A helical surface that mixes exposed aromatic rings with acidic and basic side chains poses a double problem: a binder has to cover the greasy patches while finding partners for the polar groups it shields from water. Here that surface belonged to a DUF4254 domain-containing protein from Nocardia, possibly a single domain of it, and the binder was a nanobody (VHH).

Target sequence: MSWADFHARTDILHTVLDRVARSRLPLNPADPTLFEGLPELERLFGGVDGVLLALRARWQNHLDVKLEHALAQGKSVPQVVHELTAEQPALRAILDAFDTDRLYYRRPRARALAG

Starting nanobody: EVQLQASGGGFVQPGGSLRLSCAASGYTASLQYVGWFRQAPGKEREFVSAIEWYGDGYTYYADSVKGRFTISRDNSKNTVYLQMNSLRAEDTATYYCAPLDDERPYDIESLYKYWGQGTQVTVSS

Predicted structure:
Amino acid sequence: MSWADFHARTDILHTVLDRVARSRLPLNPADPTLFEGLPELERLFGGVDGVLLALRARWQNHLDVKLEHALAQGKSVPQVVHELTAEQPALRAILDAFDTDRLYYRRPRARALAG
Amino acid sequence: EVQLQASGGGFVQPGGSLRLSCAASGYTASLQYVGWFRQAPGKEREFVSAIEWYGDGYTYYADSVKGRFTISRDNSKNTVYLQMNSLRAEDTATYYCAPLDDERPYDIESLYKYWGQGTQVTVSS
Repeated sequence: MSWADFHARTDILHTVLDRVARSRLPLNPADPTLFEGLPELERLFGGVDGVLLALRARWQNHLDVKLEHALAQGKSVPQVVHELTAEQPALRAILDAFDTDRLYYRRPRARALAG
Repeated sequence: EVQLQASGGGFVQPGGSLRLSCAASGYTASLQYVGWFRQAPGKEREFVSAIEWYGDGYTYYADSVKGRFTISRDNSKNTVYLQMNSLRAEDTATYYCAPLDDERPYDIESLYKYWGQGTQVTVSS
């Protein structure tokens, strides 16, 4: 994938999370508008499931970073999750609405490189 | 905070090879991508290659290096490698590595705090 593809992936993730942030909660996972009008989504992510898996990976990475500091700060795991939810509400909301555990355990191992 | 240190540059003849290393230390769990960039004298810094630090390890290449350069990672050593083959005079530059983040669109200038010393690659006969 190219540098332009890196930015295009970033733009898709930002667009989806912005749409979530503007949506009424709880999200309706049957609502098609969250992912509409993104023609590069299929090429760059392999479909909506690929976008959701990328967002799940982002959440887990942020959580791992916060947990690395949790002992030094005297925080419990639930407290850390609560803080991350407050910092990243759109990310938590989309992951709550979609069953990403099922996608994670069925995910493809590798994707073909574009370009 | 994560720190990245580039190394492995040197002098090489056209057609030769070098392998650069980018050693990560500190909070390496915070890494999402590691990117290679380069700057030749009198030119702007440009993207060379990037790799996803976690997950499936997606790789990205500038068109000018595709097929000649290979990026790879060894998370057990907290290191990213750039294997540079079929080197040309136009590959002469200082090479830098920096973390990349897909949560905000960045231009290359926003990465200035990671530009450190870099490592010099000189391709000359």

Nothing was measured in a lab: the structures were predicted, and each effect was judged from the computed interface. Residues are numbered sequentially along each chain, not by an antibody scheme. Each trial was built on, and compared with, the best design so far, called the reference.

## Trial 1: A29E/E103D

A29E/E103D was predicted to be harmful. It added an acid to CDR1 and shortened one in CDR3. Neither the starting nanobody nor the variant could be placed reliably on the target, so no contact explained the difference.

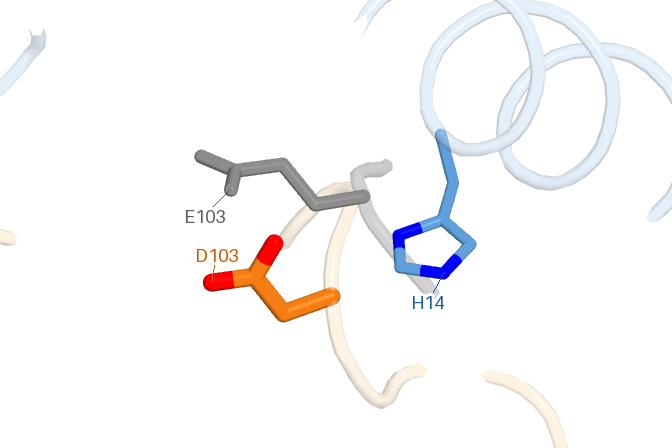
E103D near target His14, with the old binder laid onto the new pose and, as in all close-ups, the old side chain gray, the new one orange and target residues blue. Dashes in these pictures mark polar contacts in a single prediction; the text follows the consensus of the predictions, so the two can differ.

## Trial 2: L100Y/D102S

Computed binding went down with L100Y/D102S. In CDR3, a leucine became a larger aromatic residue and an aspartate gave up its charge. The binding geometry stayed uncertain, and the two effects could not be separated.

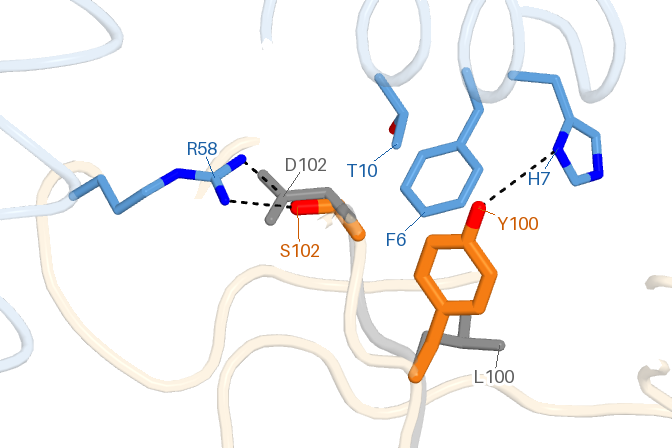
L100Y/D102S with target Phe6, His7, Thr10 and Arg58, the old binder laid onto the new pose.

## Trial 3: T59Q/R104H

T59Q/R104H left predicted affinity about where it was. A longer polar side chain in CDR2 and a mostly neutral ring in place of a CDR3 arginine produced no well-defined complex, and the pair was not kept.

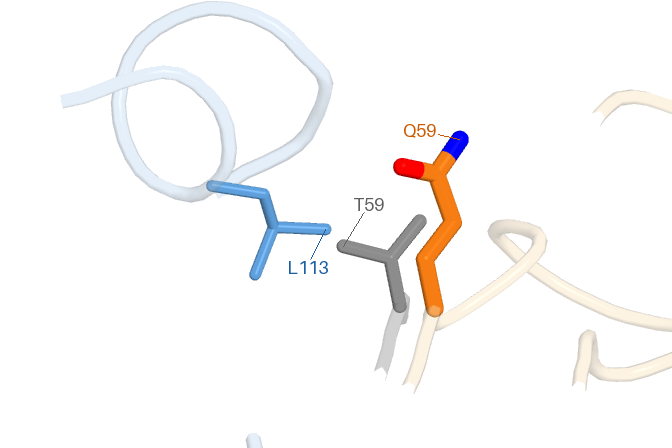
T59Q shown with target Leu113.

## Trial 4: Y33L/L100Y

Predicted affinity fell with Y33L/L100Y. The pair took an aromatic ring out of CDR1 and put one into CDR3. Without a dependable pose, it was unclear whether the lost ring, the added bulk or both mattered.

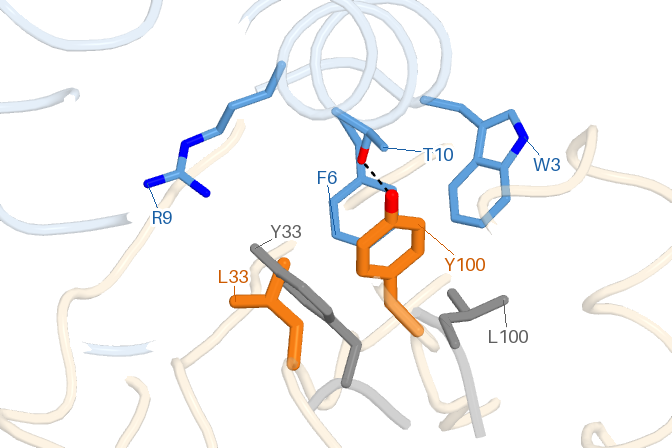
Y33L/L100Y with target Trp3, Phe6, Arg9 and Thr10.

## Trial 5: Y54W/Y58F

Y54W/Y58F was predicted to be harmless, though it brought no gain. Both CDR2 positions stayed aromatic while losing their hydroxyls. The nanobody's placement remained unresolved, and the reference was unchanged.

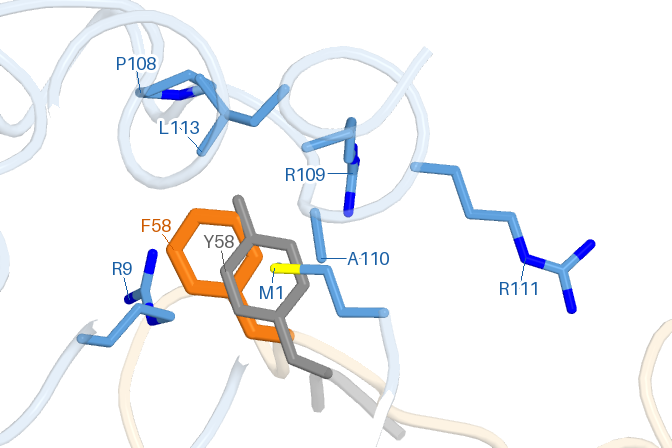
Y58F with target residues including Met1, Arg9, Arg109 and Arg111.

## Trial 6: Y33R

On its own, Y33R lowered computed binding. A flexible, positively charged side chain apparently served this CDR1 position less well than tyrosine, although there were no trustworthy contacts to show why.

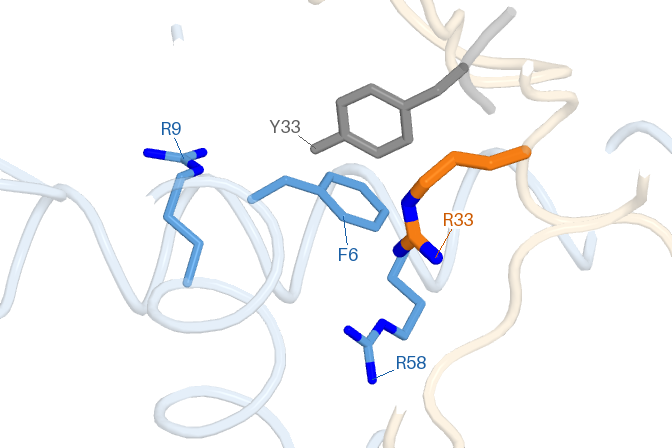
Y33R with target Phe6, Arg9 and Arg58.

## Trial 7: Y33R/D56S

Y33R/D56S was predicted to be harmful. Removing an acid from CDR2 did not make up for the arginine in CDR1, and the complex was still poorly defined. The starting nanobody remained the reference.

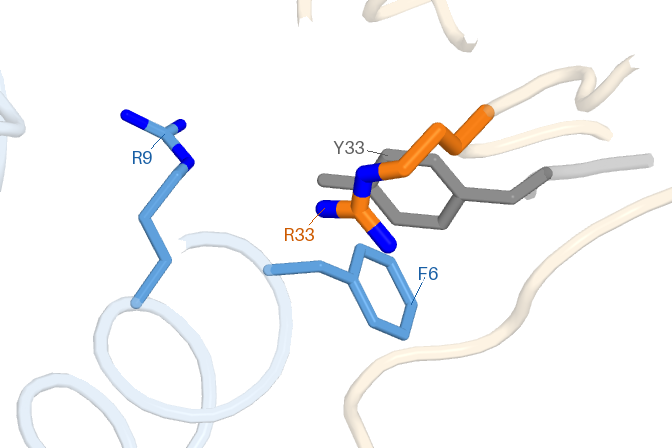
Y33R with target Phe6 and Arg9.

## Trial 8: Y58R/Y106N

With Y58R/Y106N, predicted affinity rose, and the variant became the reference. For the first time the nanobody took up a well-defined position. Its Arg58, in CDR2, lay against target Met1 and Arg9, while its Asn106, in CDR3, rested on target Trp3.

The gain came despite two arginines sitting close together. Arginine can pack through its long stem and flat guanidinium group, which may have offset the repulsion. Removing a bulky ring from CDR3 could equally have helped, and neither change was tried alone.

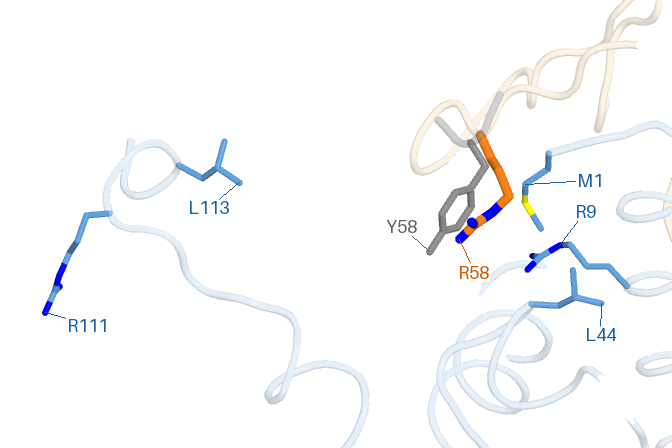
Y58R with target Met1, Arg9, Leu44, Arg111 and Leu113.

## Trial 9: R58K/L100I

R58K/L100I sent computed binding sharply down. In the reference, binder Arg58 met target Met1 and Arg9, and binder Leu100 nestled against target Trp3 and Phe6. The variant no longer had a reliable pose. Both swaps were conservative in chemistry but altered shape: lysine lacks arginine's flat end, and isoleucine branches closer to the backbone than leucine. Either could have spoiled the fit.

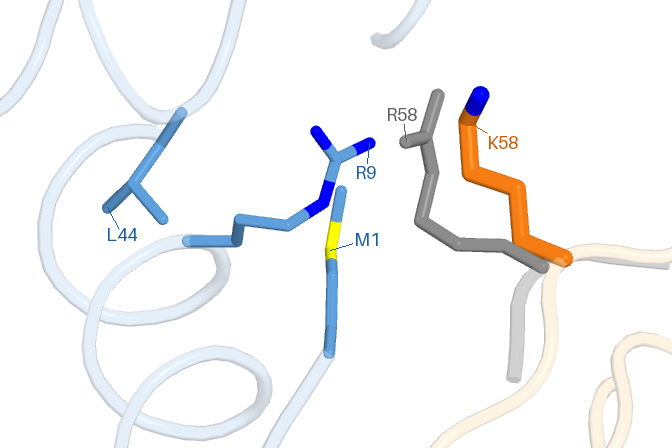
R58K with target Met1, Arg9 and Leu44.

## Trial 10: Y54T/L100S

Predicted affinity fell steeply with Y54T/L100S. Binder Tyr54 had leaned on target Asn61, and Leu100 on the target's Trp3 and Phe6 rings. With small polar residues at both positions, the defined pose disappeared. Serine offers little surface to cover aromatic rings, a plausible cause, although the threonine may have contributed.

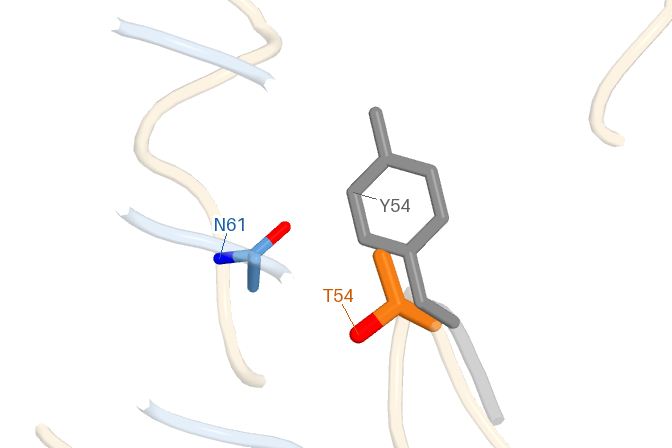
Y54T near target Asn61, with the variant laid onto the earlier design's pose.

## Trial 11: L100H

L100H was predicted to be very harmful. Replacing the leucine that touched target Trp3 and Phe6 was enough by itself to leave the nanobody without a clear placement. A flat, polar imidazole probably matched this hydrophobic patch poorly. Taken with the paired changes to tyrosine, isoleucine and serine, the result suggested that both the shape and the greasiness of leucine mattered.

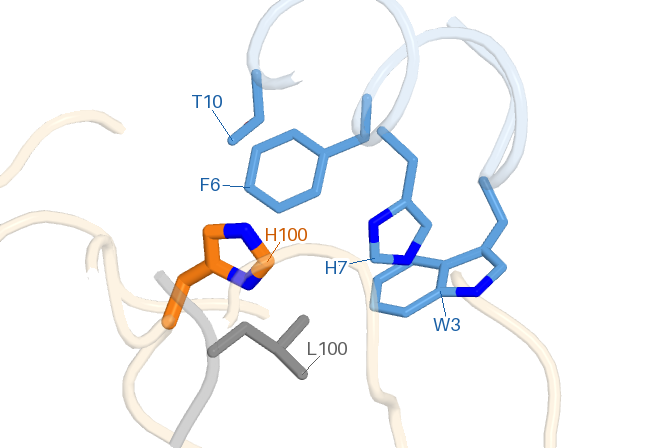
L100H with target Trp3, Phe6, His7 and Thr10.

## Trial 12: G55L/D102N

Computed binding went up greatly with G55L/D102N, which was carried forward as the reference. In CDR2, Gly55 had made no consistent contact, whereas Leu55 reached target Leu53, Ala57, Tyr104 and Arg107. In CDR3, Asp102 had lain against target Thr10 and Leu13 and held target Arg58 through a salt bridge and a backbone hydrogen bond. Asn102 gave up the salt bridge, settled against target Phe6 and made backbone hydrogen bonds with target Thr10 and Arg58.

The whole nanobody also shifted. Its Glu1 gained a backbone hydrogen bond with target Glu68, and its Tyr27 pressed against target Asp64 and bonded to that residue's backbone. Binder Phe37 left target Trp3, and binder Tyr54 left target Asn61. The newly covered hydrophobic surface was a likely contributor, but the credit belonged to the pair.

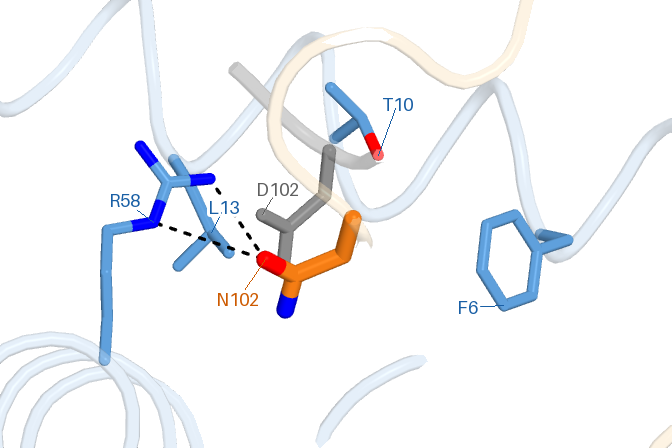
D102N with target Phe6, Thr10, Leu13 and Arg58.

## Trial 13: P105I/N106D

P105I/N106D caused a large fall in predicted affinity. The local CDR3 contacts did not explain it: Ile105 touched target Phe6, His7 and Thr10 as proline had, and Asp106 hydrogen-bonded to target His7, which Asn106 had only grazed. The losses lay elsewhere, as binder Glu1, Ala29 and Ser30 gave up contacts with target Glu68, Asp64 and Asn61, respectively. Removing proline's backbone restraint, or adding a charge, may have altered how the nanobody sat.

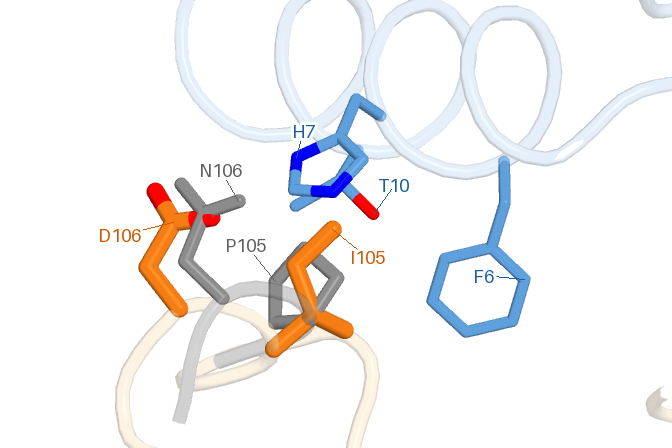
P105I/N106D with target Phe6, His7 and Thr10.

## Trial 14: R58F/D101S

R58F/D101S was predicted to be strongly harmful. Binder Phe58 kept the contact with target Met1 but not with Arg9, so relieving the like-charge pairing came at a cost in packing. Ser101 in CDR3, like the aspartate before it, only brushed target Phe6. The pose moved, separating binder Ala29 from target Asp64, binder Tyr54 from target Arg109 and binder Leu55 from target Leu53. Position 58 showed the clearer local loss, but Asp101 might have supported the shape of its loop.

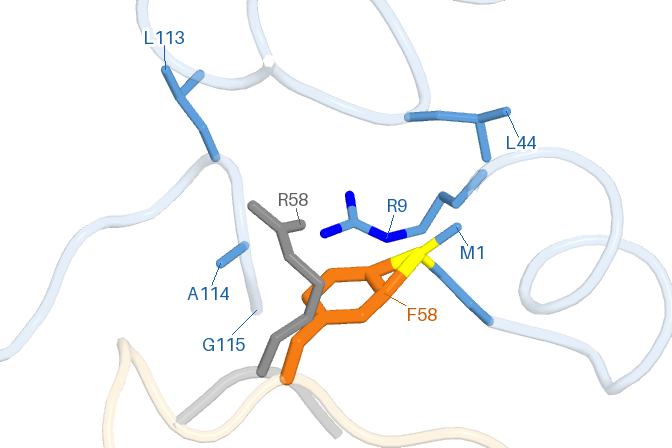
R58F with target residues including Met1, Arg9, Leu44 and Leu113.

## Trial 15: Y54R

Y54R was predicted to be helpful and joined the reference. In CDR2, Tyr54 had rested against target Arg109, while Arg54 made only glancing contact with target Arg107. These contacts did not account for the gain, particularly since the change brought a positive charge near a target arginine.

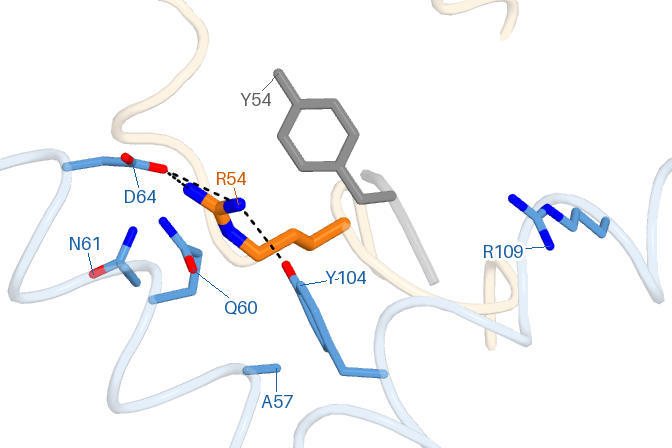
Y54R with target Ala57, Gln60, Asn61, Asp64, Tyr104 and Arg109.

## Trial 16: Y27H/L100I

After Y27H/L100I, computed binding went down by a wide margin. Tyr27 in CDR1 had lain across target Asp64 and Glu68 and hydrogen-bonded to the Asp64 backbone. The shorter His27 made only a hydrogen bond to Glu68. Binder Ile100 still touched target Trp3 and Phe6.

Hydrogen bonds from binder Glu1 to target Glu68 and from binder Gln32 to target Asn61 were lost, although binder Ala29 gained a backbone bond with Asn61. The contacts pointed toward the loss of tyrosine's reach, but isoleucine had also been part of the large drop in trial 9 and could not be cleared.

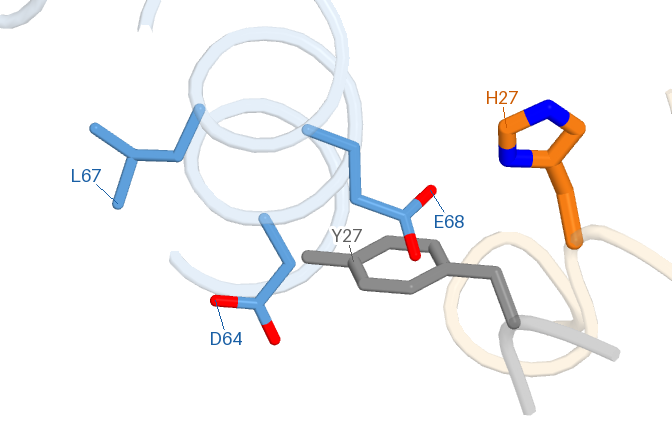
Y27H with target Asp64, Leu67 and Glu68.

## Trial 17: Y33L

Predicted affinity fell heavily with Y33L alone. Leucine still met target Phe6, as tyrosine had, but binder Leu100 lost its contact with that ring and binder Gln32 lost its hydrogen bond to target Asn61. The broad tyrosine ring may have helped position its neighbors, a role consistent with the earlier drop when arginine replaced it.

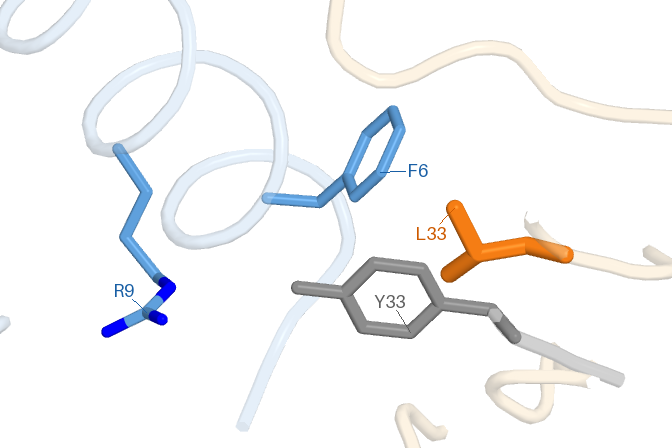
Y33L with target Phe6 and Arg9.

## Trial 18: N106Q

N106Q was predicted to be highly harmful. In this reference, binder Asn106 hydrogen-bonded to target His7, whereas Gln106 made a backbone hydrogen bond there. Binder Phe37 and Ile108 gained contact with target Trp3, but binder Glu1 lost its bond to target Glu68, and binder Tyr27 lost both its packing and its hydrogen bond at target Asp64. One extra methylene may have rocked the nanobody toward one side of the site at the expense of the other.

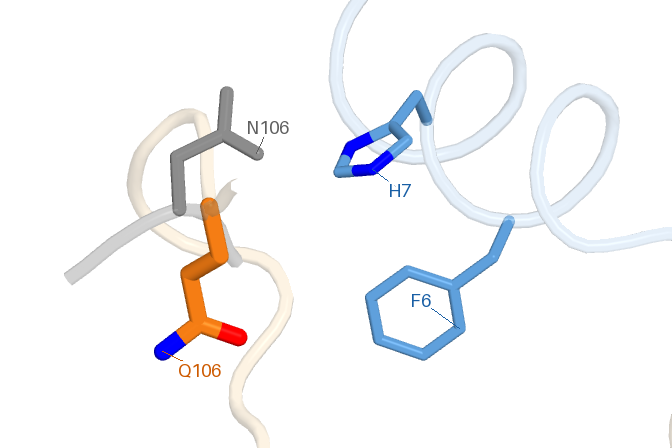
N106Q with target Phe6 and His7.

## The resulting design

The best design was the reference from trial 15, carrying Y54R/G55L/Y58R/D102N/Y106N. Its computed binding was far above that of the starting nanobody, and its interface was predicted with confidence.

Final sequence: EVQLQASGGGFVQPGGSLRLSCAASGYTASLQYVGWFRQAPGKEREFVSAIEWRLDGRTYYADSVKGRFTISRDNSKNTVYLQMNSLRAEDTATYYCAPLDNERPNDIESLYKYWGQGTQVTVSS

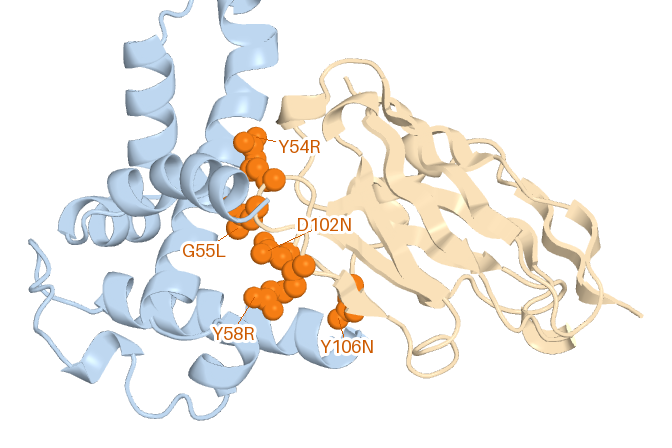
The whole final complex, with the target pale blue, the binder pale orange and the side chains that differ from the start as orange spheres.

## What the target wanted from a binder

The predictions favored closely fitted hydrophobic cover for target Trp3 and Phe6. Leucine at binder position 100 and tyrosine at 33 had the clearest support, since single changes at each were very costly. Binder Phe47, Tyr60 and Pro105 completed that cover. Leucine at 55 reached a second patch around target Leu53, Ala57 and Tyr104, although its benefit was seen only together with Asn102.

Around this core, the favored design placed short, neutral amides in CDR3, with Asn102 at target Thr10 and Arg58 and Asn106 at target His7. Binder Glu52, Asp56 and Glu103 formed salt bridges with target Arg9, Arg107 and Arg58, respectively, though none of these acids was tested alone. Charge by itself was a poor guide, because binder arginines at 54 and 58 were both accepted near target arginines.

The predictions also favored keeping binder Glu1, Tyr27, Ala29, Ser30 and Gln32 against the target helix bearing Asn61, Asp64 and Glu68, with a long, hydrogen-bonding aromatic at 27. Every large loss after trial 12 broke some of these contacts, often from a distance. The changes to avoid were a polar ring at 100, loss of the aromatic at 33 and a longer amide at 106. On the weaker evidence of paired changes, the predictions also argued against replacing binder Tyr27, Arg58 or Pro105.